# Reading the interface of a minibinder against a Mut7-C RNase domain protein

The starting design is a 92-residue minibinder that rests its third and fourth helices against a Mut7-C RNase domain-containing protein from a Nitrospirota bacterium.

Target sequence: MNRFIADTMLGRLSTWLRIIGYDTLYFKDIDDASLLRLAREEGRVILTRDTLLLKRREIEDYVFIKDNEPINQLKQVIAALSLKTGDNLFSRCTRCNEILISIEKKYIEDLVPEYVFQTNNTFTQCRICRRVYWKGTHFKRMEDRLKRLLDNPPYSPFSKGGMG

Starting design: GEEEIVEAMDELAKYLPPEAVAAYLLQNFPITIDFVEDQFQELTNELVYAKIKKEEAIERGDFEEAEKWEKEIKEVKKKFEILENIAKANAF

The predicted pose of the binder on its target:
């Protein structure tokens, strides 16, 4: 499974990749040498818009990101690497990049609004920042948006999904 | 846009009960389900953070800081109530 490290210009793309379940490192203030070292040591594909980074001799696996819009950037990465997008949606903390863990509803009752608590049965939480996630209308909109982004697969795995 | 709704909610919450703030917002702004869901998530993140910071302050004996975070918790919970009234009125 592909793992990524994004340059400092690609914070919103890194958030999107985490949303669809891919391990993606992002640091606001990383220098090029450290980025290249982490990418090599951990076998990560570099995501970059920085042509100077591409001139470094140490660079190996990368995708050069052309578009300014994060959702189009995501489309480029998905297409370039044939990424799967359906199975791990909302499986990672967007802030910490950690795999989310299931948490019993009774432990989060006082952390979420009553409406959310009453209308959702499954919750996940990040072990690091403790953020609580649930599959509300935002989840359904995200699924629909991803389907439209990837449009026209004749045999979509979501042919009868929540978006229909 | 949405910043104006958040600013109005924050300001009116100082003076009005949750039901009145919700009624005002519904009458004066184009409130969408997307806005309400985004606010629920953002406020939940704030609540979790404030609760953690309060617990840490208590553990180290800093009760002035713990009281600061308790005020934040109460403010977030009032905003939960405002948004819940909006959600109930919109029946989504």
């Amino acid at each position: 499974m592909n793992r990524f490290i994004a340059d400092t210009m690609l914070g919103r793309l890194s958030t999107w990749l985490r949303i669809i379940g891919y391990d993606t490192l992002y640091f606001k203030d990383i220098d090029d040498a450290s980025l290249l070292r982490l990418a090599r040591e951990e076998g990560r594909v570099i995501l970059t818009r920085d042509t100077l980074l591409l001139k470094r001799r140490e660079i190996e696996d990368y995708v050069f990101i052309k578009d300014n819009e994060p959702i189009n950037q995501l489309k480029q990465v998905i297409a370039a690497l044939s990424l799967k997008t359906g199975d791990n949606l909302f499986s990672r903390c967007t802030r910490c990049n950690e795999i989310l863990i299931s948490i019993e509803k009774k432990y989060i009752e006082d952390l979420v609004p009553e409406y959310v608590f009453q209308t959702n049965n499954t919750f996940t939480q990040c072990r690091i920042c403790r953020r609580v996630y649930w599959k509300g209308t935002h989840f359904k909109r995200m699924e629909d948006r991803l389907k439209r982004l990837l449009d026209n697969p004749p045999y979509s795995p979501f042919s009868k999904g929540g978006m229909g | 846009g949405e910043e104006e709704i958040v600013e109005a909610m924050d300001e009116l919450a100082k003076y009005l009960p949750p039901e009145a703030v919700a009624a005002y917002l519904l009458q004066n702004f184009p409130i969408t389900i997307d806005f309400v869901e985004d606010q629920f998530q953002e406020l939940t993140n704030e609540l979790v953070y404030a609760k953690i910071k309060k617990e840490e302050a208590i553990e180290r004996g800093d009760f002035e800081e713990a009281e600061k975070w308790e005020k934040e918790i109460k403010e977030v919970k009032k905003k939960f109530e405002i948004l819940e009234n909006i959600a109930k009125a919109n029946a989504f």

Binder helix 3 runs from the target's Arg141, past Trp134, to Leu111 and Arg130. Helix 4 lies along the target stretch from Val112 to Tyr115. All structures here are computer models, and every effect on binding is predicted from them rather than measured. Each round mutates the parent sequence, meaning the best design so far.

## Round 1

Binder Asp34 forms a salt bridge with target Arg141, and binder Phe80 rests on Val112 and Pro113. What do Asp34Ser and Phe80His do?

Prediction: The pair is computed to be strongly unfavorable. Ser34 only grazes target His138 and Arg141, His80 keeps the old contacts, and binder Thr44 gains a hydrogen bond to the Leu111 backbone. The lost salt bridge or the more polar ring may be responsible.

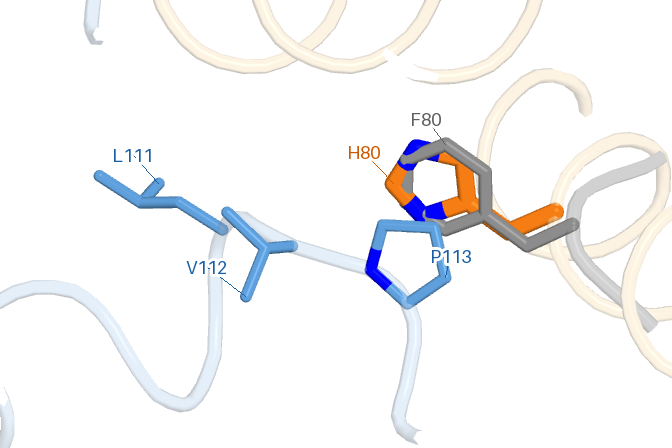
Phe80His beside target Leu111, Val112 and Pro113, with the old side chain gray, the new one orange and target residues blue. In every panel, a dashed line is a polar contact in that particular model; some don't hold up in repeat predictions, and the text doesn't count them.

## Round 2

Binder Glu37 hydrogen-bonds to target Trp134, while binder Gln41 touches that residue and bonds to the Val132 backbone. How do Glu37Gln and Gln41Arg fare?

Prediction: They are heavily disfavored by the calculation, which cannot place the binder reliably. A shift toward positive charge may suit this arginine-rich surface poorly.

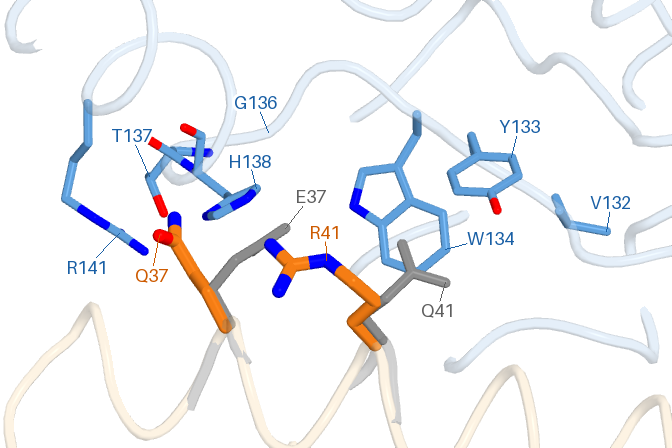
Glu37Gln and Gln41Arg, overlaid on the parent's pose near target Val132, Trp134 and Arg141.

## Round 3

Binder Val48 contacts target Leu111 and Arg130. Binder Glu84 lies against Pro113 and Glu114 and hydrogen-bonds to the backbone of Glu114 and Tyr115. What follows from Val48Ile and Glu84Met?

Prediction: The result is computed to be very unfavorable, with no dependable binding geometry. Methionine cannot reproduce the carboxylate's hydrogen bonds, a plausible cause, although the larger Ile48 may contribute.

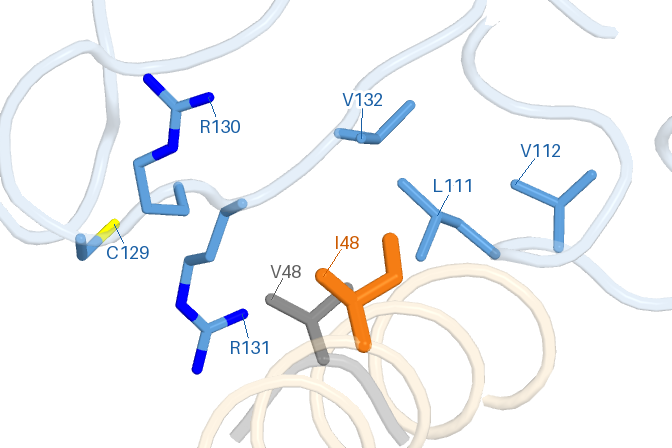
Val48Ile among target Leu111, Arg130 and Val132.

## Round 4

Binder Gln41 meets target Val132 and Trp134, and binder Ala87 touches Tyr115. What about Gln41Ser with Ala87Leu?

Prediction: The pair is computed to be roughly neutral and is not kept. Ser41 retains the Trp134 contact but loses the backbone bond, Leu87 still touches Tyr115, and binder Thr44 gains a bond to the Leu111 backbone. The Gln41 bond seems dispensable, or its loss is offset.

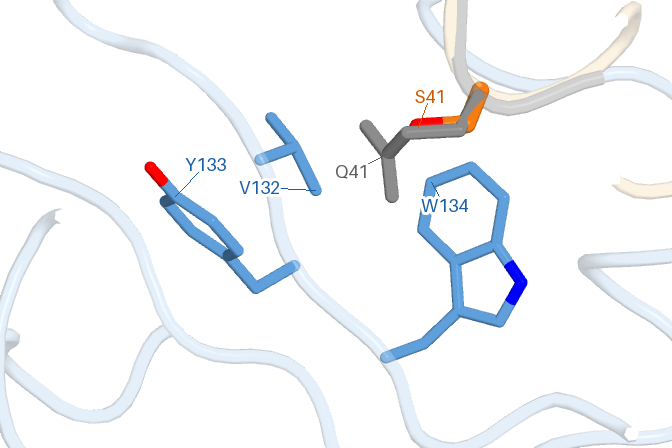
Gln41Ser beside target Val132, Tyr133 and Trp134.

## Round 5

Binder Lys51 forms a salt bridge with target Asp110 and touches Leu111, while binder Glu84 bonds to the Glu114 and Tyr115 backbone. What happens when Lys51Glu and Glu84Arg reverse both charges?

Prediction: The swap is strongly disfavored by the calculation, and the binder's placement becomes uncertain. Glu51 could repel Asp110, and the Arg84 side chain cannot accept hydrogen bonds from backbone amides.

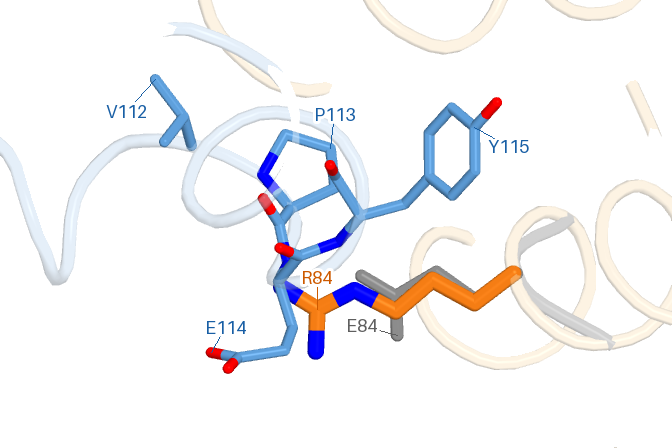
Glu84Arg, overlaid on the parent's pose near target Pro113, Glu114 and Tyr115.

## Round 6

Binder Phe80 covers target Val112 and Pro113, and the binder's last residue, Phe92, meets Tyr115. How do Phe80Leu and Phe92Leu compare?

Prediction: Together they are computed to be highly unfavorable. No trustworthy complex emerges, so the idea that leucines cover these surfaces less fully remains a guess.

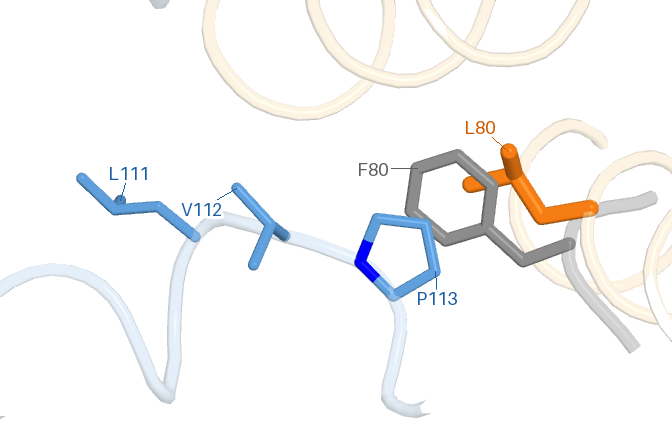
Phe80Leu near target Leu111, Val112 and Pro113.

## Round 7

Binder Glu37 bonds to target Trp134, and binder Ile52 leans on Arg130. What is the effect of Glu37Asn and Ile52Asp?

Prediction: This variant is sharply disfavored by the calculation and has no well-defined docking. Asparagine may be too short to reach Trp134, while aspartate gives up nonpolar surface beside Arg130.

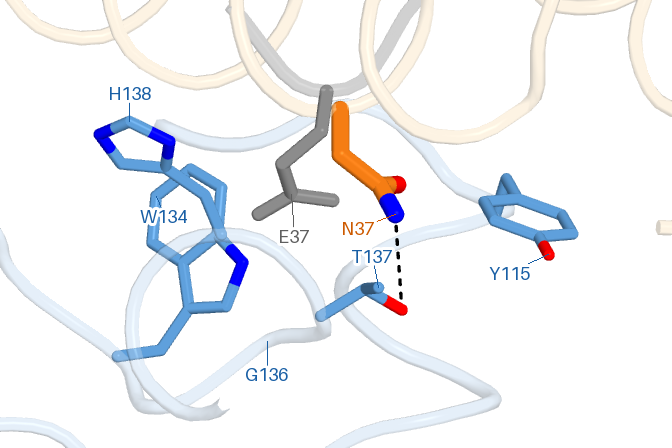
Glu37Asn near target Trp134, Thr137 and His138.

## Round 8

Phe63 and Val76, in binder helix 4, make no consistent contact with the target. What comes of Phe63Tyr and Val76Ile?

Prediction: Computed binding is essentially unchanged, and the parent sequence stays. Neither new residue engages the target, which probably explains the result.

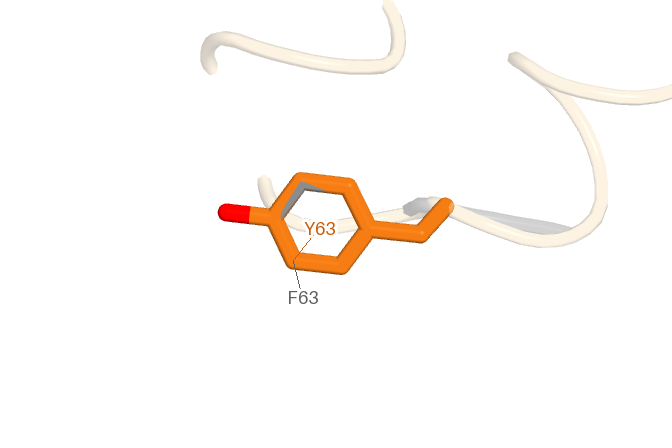
Phe63Tyr, with the parent overlaid on the new pose and no target residue close enough to draw.

## Round 9

Binder Phe40 nestles against target Pro113, Tyr115 and Val116, and binder Glu84 bonds to the backbone of that stretch. How are Phe40Ile and Glu84Trp received?

Prediction: They are computed to be very unfavorable, leaving the binding mode unresolved. Likely costs include less coverage at position 40 and the missing carboxylate at 84.

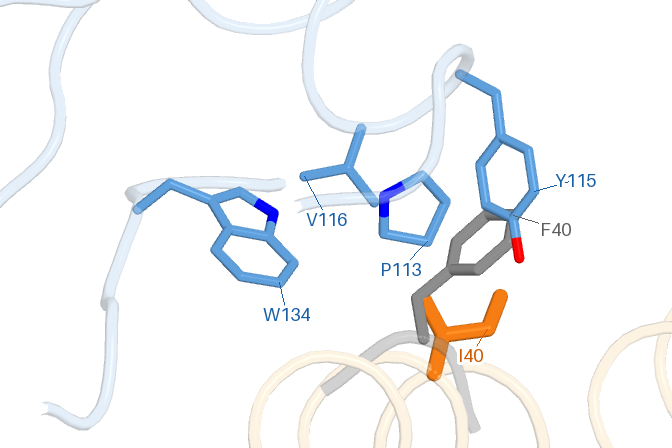
Phe40Ile among target Pro113, Tyr115, Val116 and Trp134.

## Round 10

Binder Ala87 and Phe92 both touch target Tyr115. What do Ala87Tyr and Phe92Ile bring?

Prediction: The pair is disfavored by the calculation. Tyr87 touches and hydrogen-bonds to Tyr115, but Ile92 makes no lasting contact. The new bond may not repay that loss, or tyrosine may fit awkwardly.

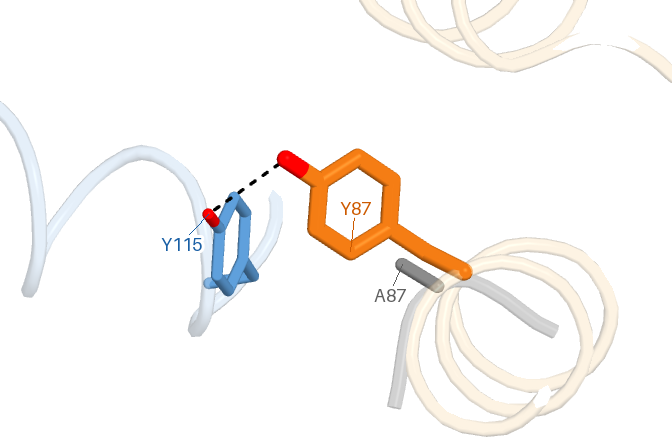
Ala87Tyr beside target Tyr115.

## Round 11

Binder Glu84 bonds to the backbone of target Glu114 and Tyr115, and binder Phe92 rests on Tyr115. Where do Glu84Ile and Phe92Leu lead?

Prediction: The combination is computed to be strongly unfavorable, and its contacts cannot be assigned. Isoleucine's inability to make side-chain hydrogen bonds may matter, but Phe92Leu also appears in round 6 and could share the blame.

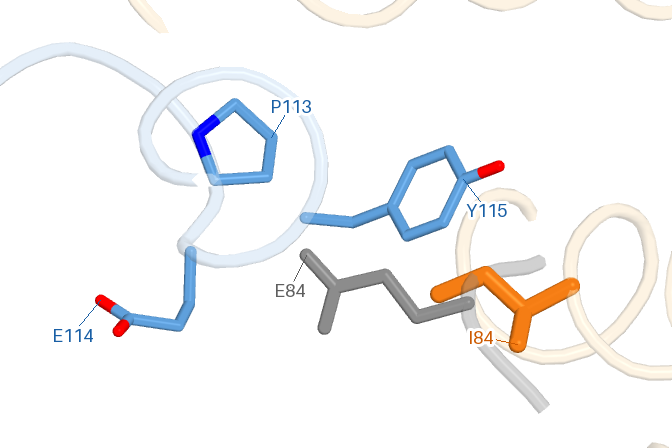
Glu84Ile near target Pro113, Glu114 and Tyr115.

## Round 12

Binder Gln41 bonds to the target's Val132 backbone and touches Trp134, while binder Phe80 contacts Val112 and Pro113. What results from Gln41Met and Phe80Met?

Prediction: This pair is favored by the calculation and becomes the parent sequence. Met41 lies against Tyr133 and Trp134, Met80 keeps the Pro113 contact, and binder Asn45 now bonds to the Val132 backbone. Flexible, nonpolar methionine may fit the aromatic patch while Asn45 takes over the polar role, though neither mutation is tested alone.

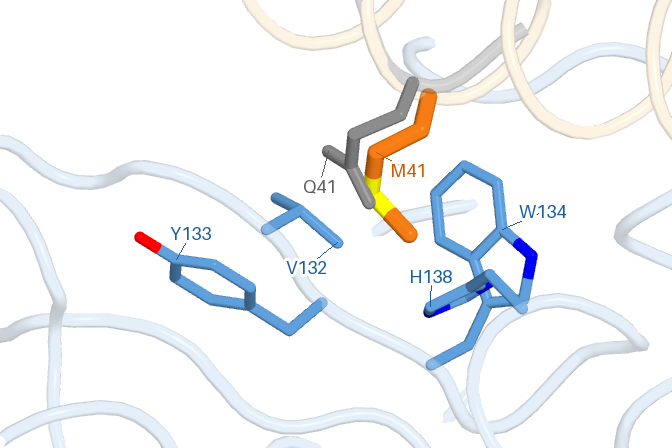
Gln41Met beside target Val132, Tyr133 and Trp134.

## Round 13

Binder Asn45 touches target Arg131 and bonds to the Val132 backbone, whereas binder Lys88 has no regular target partner. How do Asn45Gln and Lys88Phe perform?

Prediction: They are computed to be favorable, and both are carried forward. Gln45 preserves the old contacts, and Phe88 reaches target Glu114, Tyr115 and Gln118. That added packing plausibly outweighs two losses: binder Thr44's contact with Val112 and binder Glu84's bond to Tyr115.

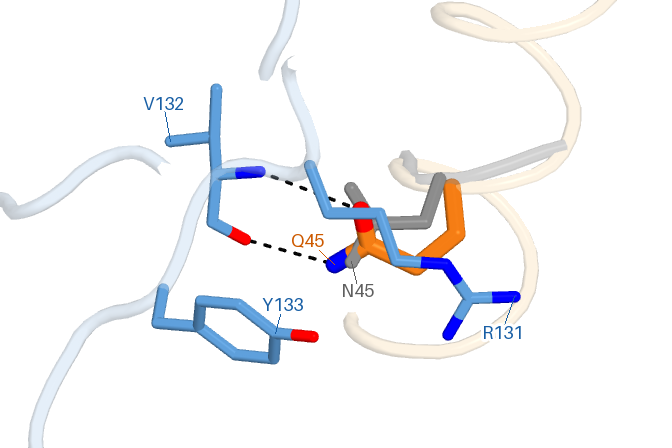
Asn45Gln beside target Arg131, Val132 and Tyr133.

## Round 14

Gln27, in binder helix 2, has no stable target contact. Binder Glu84 touches target Pro113 and Glu114, bonding to the latter's backbone near its negative side chain. What do Gln27Lys and Glu84Asp change?

Prediction: Favored by the calculation, this variant becomes the parent sequence. Asp84 keeps the packing and bonds to the backbone of both Glu114 and Tyr115. The shorter acid may align better and ease charge repulsion. Lys27 stays off the interface, though an indirect contribution is possible.

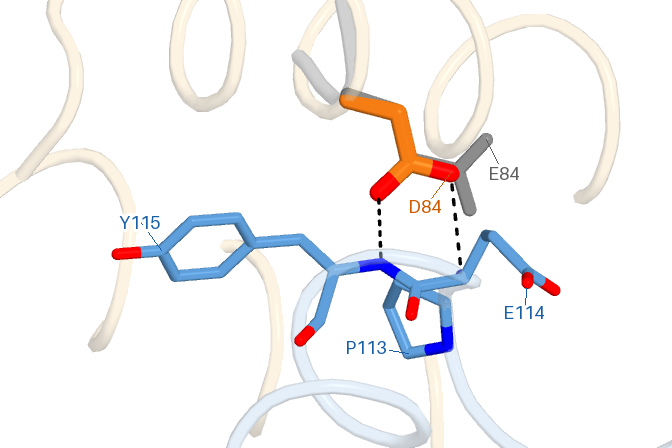
Glu84Asp beside target Pro113, Glu114 and Tyr115.

## Round 15

Binder Ile33 touches target Thr137, and binder Phe40 sits among Pro113, Tyr115, Val116 and Trp134. What about Ile33Val with Phe40Trp?

Prediction: These mutations are computed to be highly unfavorable and are dropped. Val33 contacts Arg141 instead, Trp40 retains only Pro113 and Val116, and binder Glu37 loses contact with Thr137. Tryptophan may be too bulky to seat between the target's rings.

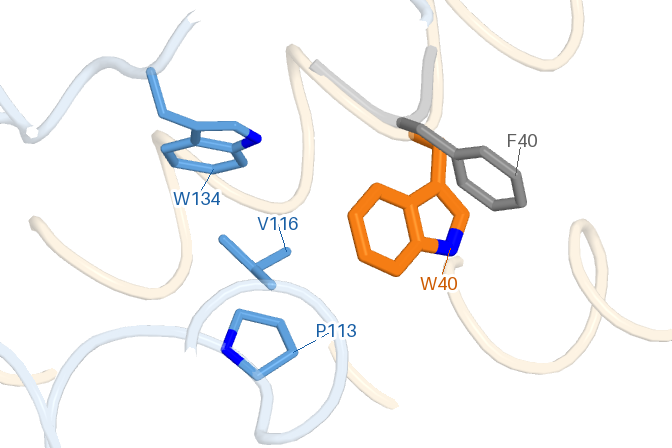
Phe40Trp near target Pro113, Val116 and Trp134, with the parent overlaid on the new pose.

## The final design and what the target wants

The best design comes from round 14 and is predicted to bind far better than the start. It carries Gln27Lys, Gln41Met, Asn45Gln, Phe80Met, Glu84Asp and Lys88Phe.

Final sequence: GEEEIVEAMDELAKYLPPEAVAAYLLKNFPITIDFVEDQFMELTQELVYAKIKKEEAIERGDFEEAEKWEKEIKEVKKKMEILDNIAFANAF

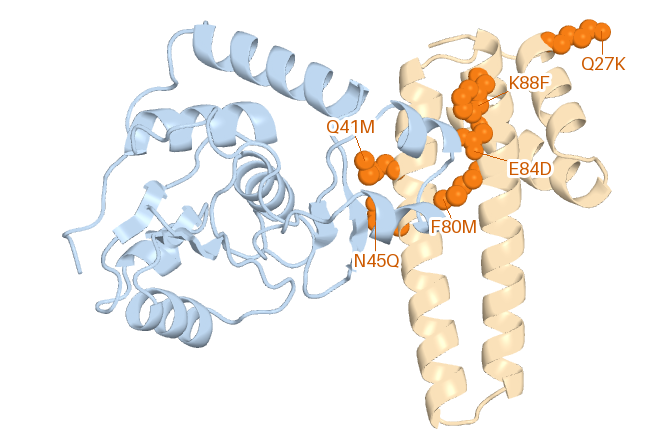
The final complex, with the target pale blue, the binder pale orange and mutated side chains as orange spheres.

Because the mutations come in pairs, preferences at single positions are inferences. The predictions favor a nonpolar center on the binder: phenylalanine at 40 between target Pro113 and Trp134, methionines at 41 and 80, and an aromatic ring at 88 against Tyr115. Binder Leu47, Val48 and Ile52 extend this surface toward target Leu111 and Arg130.

Around that center, they favor a short acid at binder position 84 for the Glu114 and Tyr115 backbone, an amide at 45 for the Val132 backbone, glutamate at 37 for Trp134, and aspartates at 34 and 38 for Arg141. Every variant that removes the acid at 34, 37 or 84, or replaces Phe40, is strongly disfavored by the calculation, making these the main changes to avoid.